The target was a regulatory helix-turn-helix protein of the LysR family from Gammaproteobacteria, possibly a single domain of it: MFAQDSRKEHSEKQRMLNSNSLRKLDMQDLMVFNAVYEQSSVSGVSEALCVSQSTVSYCLKKLRTCFKDELFINTRTGMRPTFKAEGMYDHVRSILQSINLCHAGAGSPMPRPGDRSLHPADA

The starting design was a 66-residue minibinder: PPNMTPRARRLYDEANSILVRLMAAIINLLESGDLDDPEGRAEISRLKSEFLRVMAAFFAELRRSA

Computed backbone of the complex, before any changes:
């Protein structure tokens, strides 16, 4: 009689487990995603991020589990993104660019063109 | 010294919590079948802004406490 409620409960548990997988994500995982997208190879990412290839592979496995998608498929010419990876790319890139700006201290006020003298030697 | 203050740790944890929600919102938009859904895009935009604000505070705290 209440078997349908059991199935709904299993579906909600699946969503909770997916949220728990997302909690294991961190900024390194997003850096790996972005680098794989741009470099099309694990060895290129390993060199660019100064991490081992096994670390890159581990991050990819985590990403695939979290997004329930292959994200990148090995081909003869390198790794190709899936449709889901393509949809994620602009978002991930934007997030990482924002982090880089914060880290570089871009929170300092920028000179405004009409507000004070612009001096080329100061640039 | 590279020792994180309690405030920096709270800011980092808050940023990571927002990052998780942001990634969930992106996945929801991609799975909705309507990549231009204005409610989904607005939620992503709001979470990106909150994330950036907290990350800026985190790096400012790291610099102040260095």
């Amino acid at each position: 009689m209440f078997a349908q409620d059991s199935r709904k409960e299993h579906s909600e548990k699946q969503r909770m487990l997916n949220s728990n997988s997302l909690r294991k994500l961190d900024m390194q995982d997003l850096m790996v995603f972005n680098a794989v997208y741009e470099q099309s190879s694990v060895s290129g990412v390993s060199e660019a991020l100064c991490v081992s290839q096994s670390t890159v592979s581990y991050c990819l496995k985590k990403l695939r589990t979290c997004f329930k998608d292959e994200l990148f498929i090995n081909t003869r010419t390198g790794m190709r993104p899936t449709f889901k990876a393509e949809g994620m790319y602009d978002h991930v890139r934007s997030i990482l660019q924002s982090i880089n700006l914060c880290h570089a201290g871009a929170g300092s006020p920028m000179p405004r063109p009409g507000d004070r003298s612009l001096h080329p030697a100061d640039a | 010294p590279p020792n994180m203050t309690p405030r920096a740790r709270r800011l980092y944890d808050e940023a990571n919590s927002i990052l998780v929600r942001l990634m969930a919102a992106i996945i929801n938009l991609l799975e909705s079948g309507d990549l231009d859904d204005p409610e989904g895009r607005a939620e992503i935009s709001r979470l990106k802004s909150e994330f950036l604000r907290v990350m800026a505070a985190f790096f400012a705290e790291l610099r102040r406490s260095a």

The site was largely helical. The binder's first helix laid L19, V20, M23 and I27 against target L22 to L30 and F67, while its L22, I26 and L30 met the target helix running through G87, H91 and I95. Its second helix followed that same target helix from H91 to H103, using I44, F51, L52, A56 and F59. All structures and outcomes here were computed, and none was measured.

The first variant, I to T at position 26 with R to K at position 63, was predicted to bind much more weakly than the starting design. T26 still met target H91, but with less nonpolar surface, and K63 lost a faint contact near target H103. The binder shifted, and its I27 left target L22.

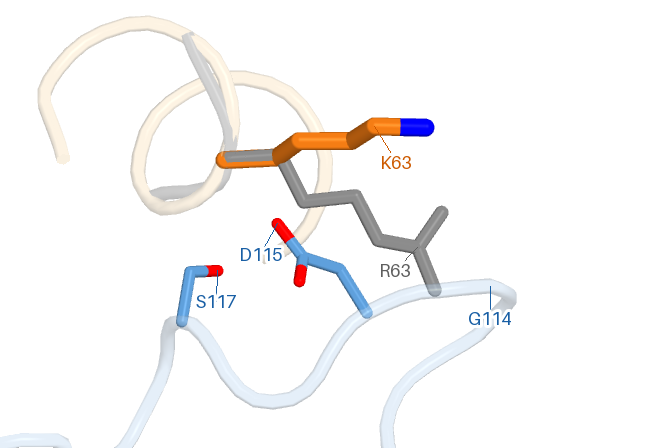
R to K at position 63 near target G114, D115 and S117, with the old binder laid onto the new pose, the old side chain gray, the new one orange and target residues blue. Throughout, dashed lines are the polar contacts of just the one model drawn; the text follows the consensus of the predictions, so the two can differ.

Changing N to D at position 16 and L to G at position 19 also gave much weaker predicted binding, with no reliable placement on the target. Glycine removed a side chain that had rested on target D26, M27 and L30, and aspartate would have brought a like charge near target D26.

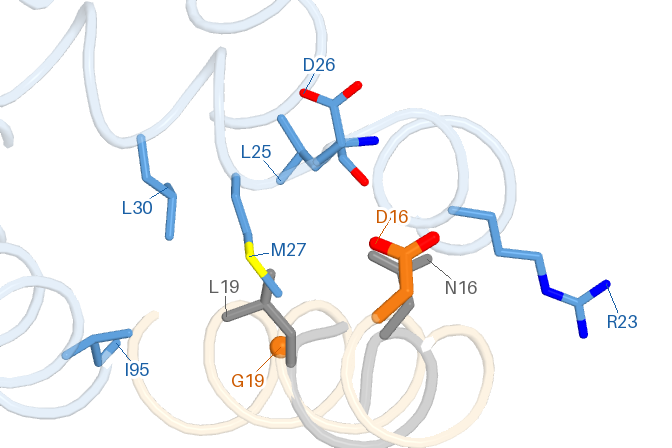
N to D at position 16 and L to G at position 19, laid onto the earlier pose beside target R23, D26, M27 and L30.

With N to R at position 16 and L to V at position 52, the binder was predicted to bind more tightly. Asparagine had only grazed the target, whereas R16 formed a salt bridge with target D26 and hydrogen-bonded to the backbone of R23 and L25. V52 drew back from target S98 and C102, making arginine the likelier source of the gain. This became the working design, carrying both substitutions forward.

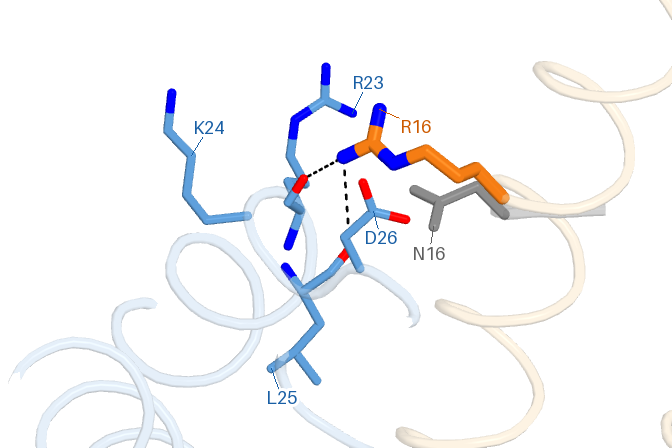
N to R at position 16 beside target R23, K24, L25 and D26.

F to N at position 51 and F to E at position 59 led to much weaker predicted binding and no dependable pose. The rings had covered target M27, I95, I99, C102 and H103, a largely nonpolar surface that probably offered polar groups little in exchange for their water.

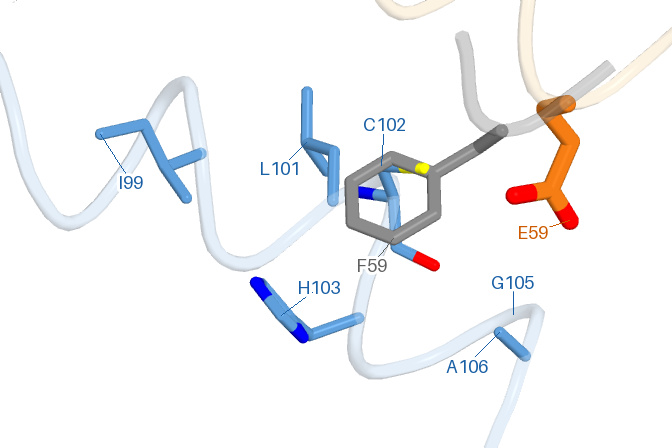
F to E at position 59 near target I99, C102 and H103.

E to G at position 31 with F to M at position 51 left predicted binding about the same. Glycine gave up only a marginal contact with target N18 and K84. M51 kept target I99 but lost M27 and I95, and in the shifted pose binder K48 reached I95, perhaps compensating. The working design stood.

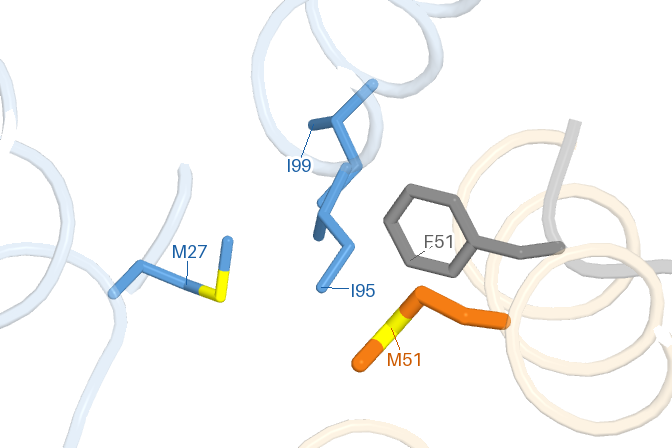
F to M at position 51 beside target M27, I95 and I99.

The variant with L to S at position 30 and R to H at position 63 was predicted to bind more weakly. Leucine had covered target G87 and M88, while serine merely brushed K84. H63 settled against target A106 and G107, but this and other new contacts apparently did not repay the loss.

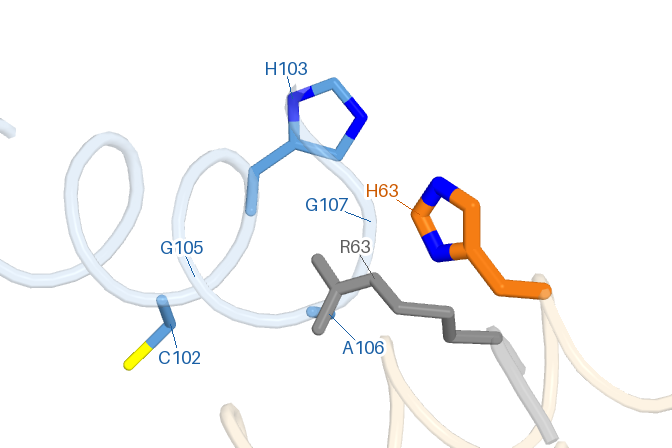
R to H at position 63 near target H103, A106 and G107.

Weaker binding was also predicted for I to Y at position 26 with A to S at position 56. Y26 kept target H91, added M88 and hydrogen-bonded to the G87 backbone, but binder I44 lost H91, suggesting that the ring displaced a neighbor. S56, like alanine, scarcely reached target C102.

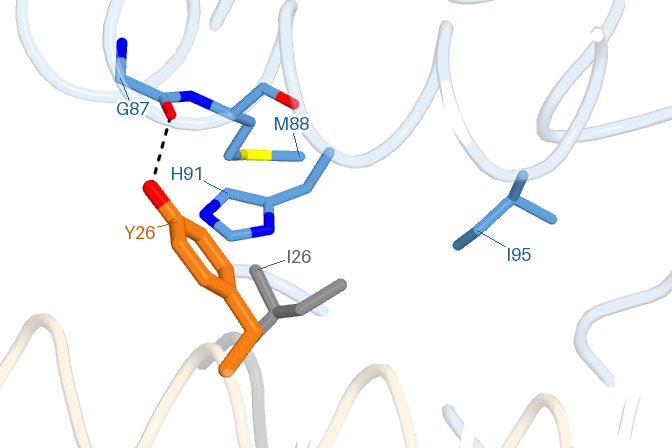
I to Y at position 26 among target G87, M88 and H91.

Y to F at position 12 with L to F at position 30 was predicted to weaken binding greatly. Without its hydroxyl, binder residue 12 lost its hydrogen bond to target D26, and its contact with M27 went too. F30 retained target G87 but not M88, so the larger ring bought no broader contact.

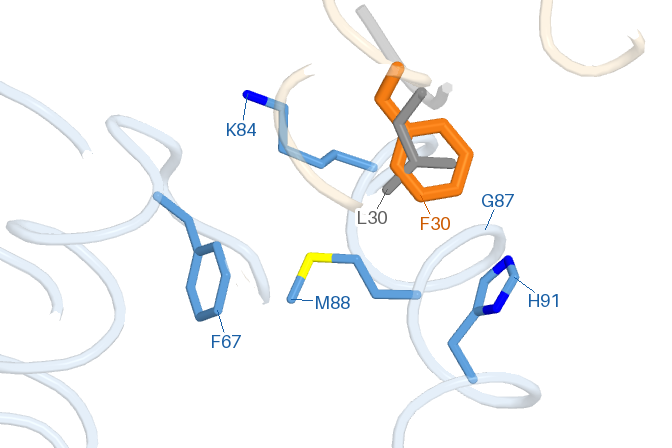
L to F at position 30 near target K84, G87 and M88.

A variant combining R to N at position 16 and L to V at position 19 was predicted to bind far more weakly. N16 hydrogen-bonded to the backbone of target M27, but arginine's salt bridge and backbone bonds were gone. The shorter V19 met target D26 and L30 while losing M27 and I95, and binder Y12 lost its bond to D26.

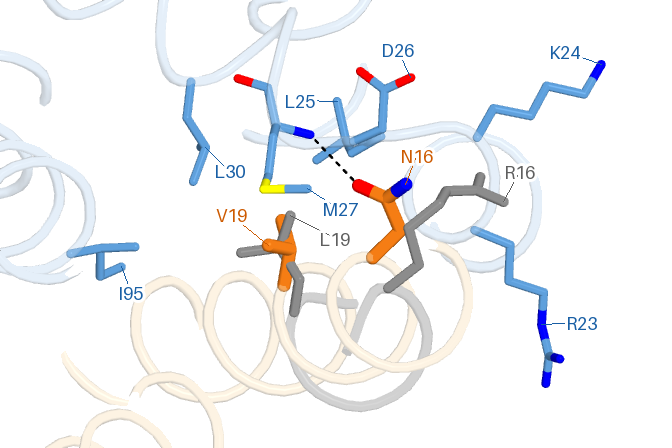
R to N at position 16 and L to V at position 19 beside target R23, D26, M27 and L30.

For L to K at position 19 with F to R at position 51, predicted binding was much weaker and the pose uncertain. Both original side chains had lain against target M27 and I95, where burying positive charges would probably be costly.

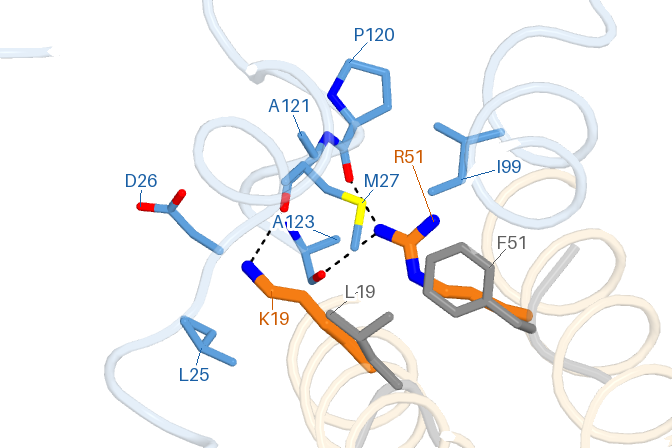
L to K at position 19 and F to R at position 51 near target L25, D26, M27 and I99.

E to W at position 31 and F to M at position 59 produced a variant predicted to bind much more weakly. W31 reached target K13, F67, K68 and K84, but M59 no longer covered I99. The binder moved, separating its Y12 from target D26 and its I27 from target L22, so the new contacts seemed to come at the expense of established ones.

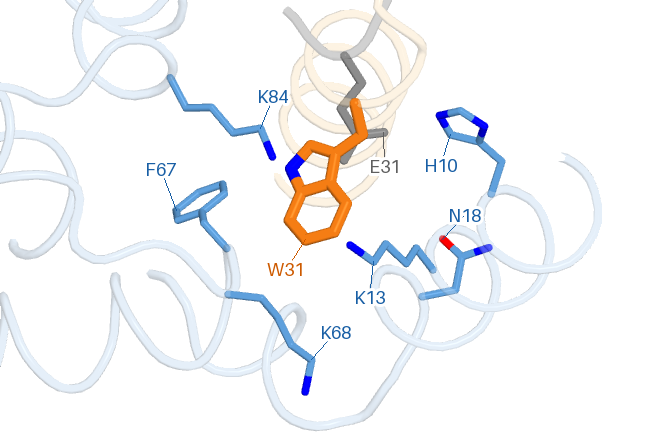
E to W at position 31 among target K13, F67, K68 and K84.

Predicted binding was essentially unchanged by L to F at position 35 with R to K at position 63. F35, in the binder's loop, gained contact with target F83 and G87, while K63 stayed peripheral, near target G107. Neither was retained. Lysine's apparent tolerance here pointed to T26 as the likelier liability in the first variant.

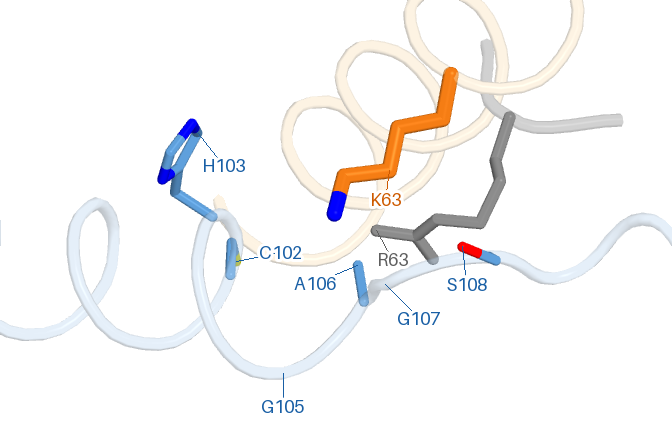
R to K at position 63 near target H103, A106 and G107.

With V to Y at position 20 and A to P at position 56, binding was predicted to be much weaker. Y20 kept target L22 and added a hydrogen bond to S19, and P56 pressed on target C102, so the contacts did not explain the result. Proline, which cannot donate a backbone hydrogen bond, may have strained the second helix.

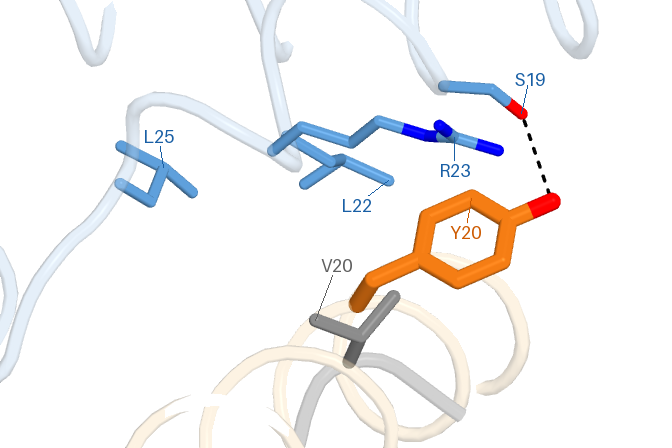
V to Y at position 20 beside target S19, L22 and R23.

The pairing of Y to H at position 12 and E to K at position 31 was predicted to bind more weakly. Neither new residue held the target steadily. The shorter histidine lost tyrosine's contacts with target D26 and M27, and lysine placed a positive charge near target K84.

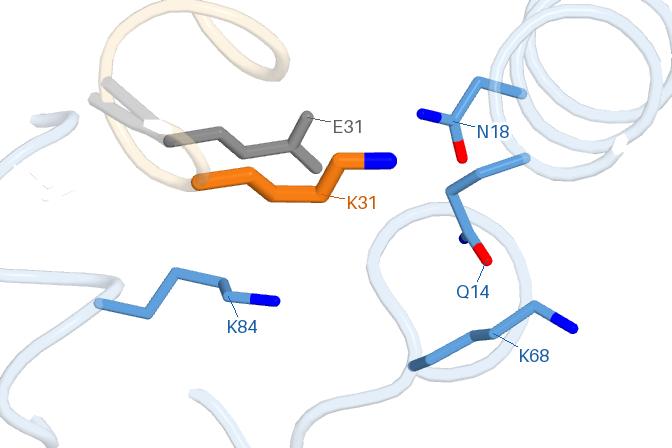
E to K at position 31 near target N18, K68 and K84.

E to D at position 31 with F to L at position 51 was predicted to bind more tightly. D31 made a salt bridge with target K84, which glutamate had only skimmed. L51 kept target I99 while releasing M27 and I95, and binder K48 now lay on I95 and hydrogen-bonded to S94. The gain could not be assigned to either substitution alone, and both entered the working design.

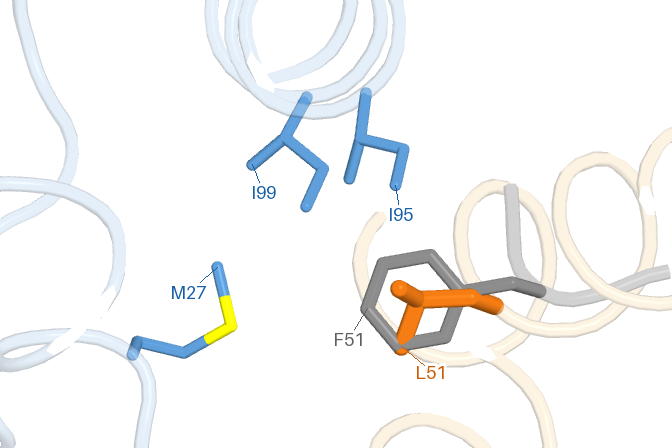
F to L at position 51 beside target M27, I95 and I99.

R to D at position 16 with D to I at position 31 gave far weaker predicted binding, without a trustworthy pose. The substitutions removed the partners of target D26 and K84, and D16 would again have faced a like charge.

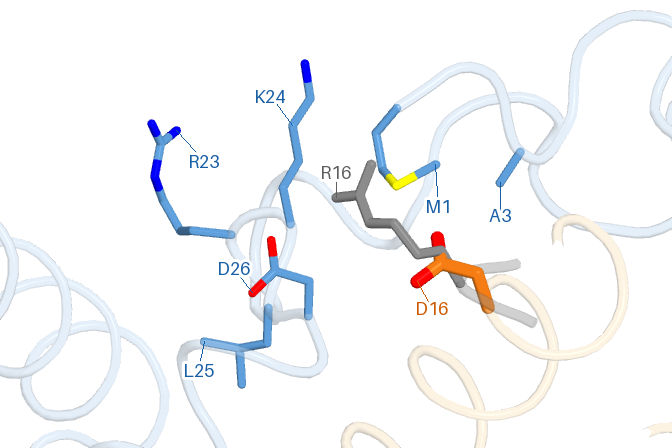
R to D at position 16 near target R23, L25 and D26.

The variant with N to A at position 28 and K to H at position 48 was predicted to bind about as tightly as the working design. Binder residue 28 had no lasting target contact in either form. H48 lay across target S94, I95 and S98 and hydrogen-bonded to S98, but the pose shifted and binder L51, V52 and A56 lost contacts. The apparently even exchange was not kept.

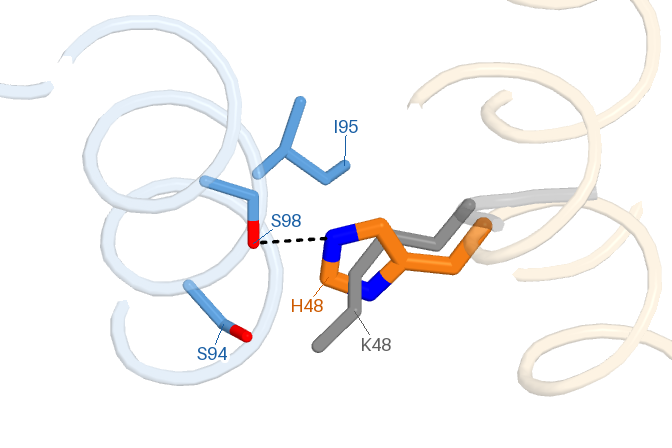
K to H at position 48 beside target S94, I95 and S98.

Much weaker binding was predicted for R to Y at position 16 with I to T at position 26, and no credible pose emerged. Tyrosine could not supply arginine's charge to target D26, and threonine again offered less nonpolar surface to target H91.

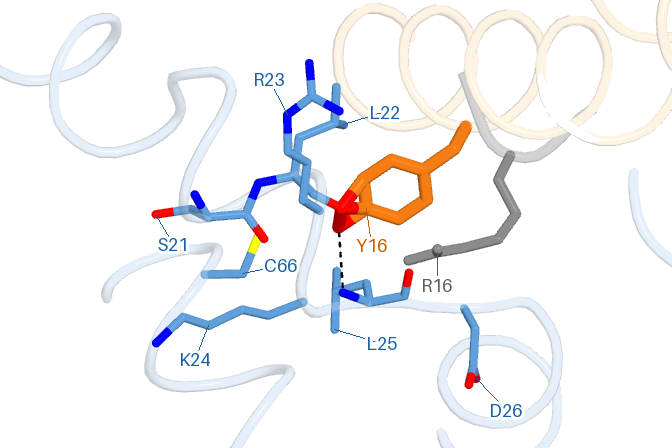
R to Y at position 16 near target R23, L25 and D26.

Y to K at position 12 with I to F at position 26 was predicted to bind much more weakly. Despite its charge, K12 did not take over tyrosine's bond to target D26. F26 added target F67 and M88 to H91, but binder R16 lay less closely on D26 and binder L19 lost target L30.

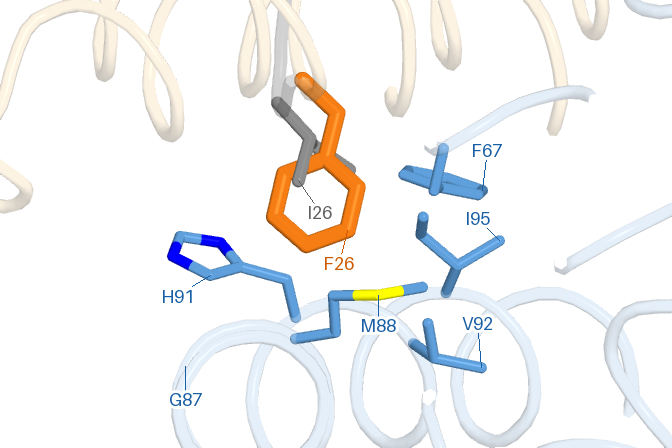
I to F at position 26 among target F67, M88 and H91.

The best design overall carried N to R at position 16, E to D at position 31, F to L at position 51 and L to V at position 52. It had a confidently modelled interface and was predicted to bind much more tightly than the starting design: PPNMTPRARRLYDEARSILVRLMAAIINLLDSGDLDDPEGRAEISRLKSELVRVMAAFFAELRRSA

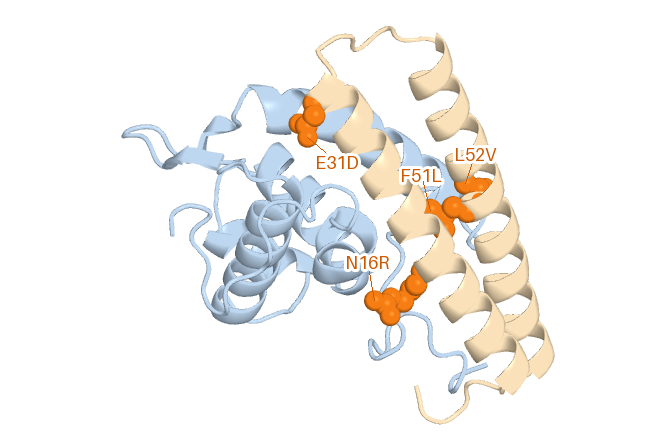
The final complex, with the target pale blue, the binder pale orange and the side chains that differ from the start as orange spheres.

The predictions favored a nonpolar center flanked by matched polar groups, although paired substitutions left individual contributions inferred. On one flank, target D26 and the nearby backbone were best served by arginine at binder position 16 and tyrosine at 12. On the other, target K84 paired with aspartate at binder position 31.

Between them, the favored binder residues were L19 against target M27 and L30, I26 against H91, and L30 against G87 and M88. Binder M23, which met target F67, was never varied. In the second helix, target I99 accepted leucine, methionine or phenylalanine at binder position 51, and F59 covered it along with C102 and H103. Binder positions 28, 35, 48 and 63 appeared more tolerant.

The predictions disfavored like charges facing target D26 or K84, polar or shortened side chains at binder positions 19, 26 and 30, polar ones at 51 and 59, and proline within the second helix. Variants with new aromatic rings at binder positions 20, 26, 30 or 31 were all predicted to bind more weakly, even when those rings touched more of the target.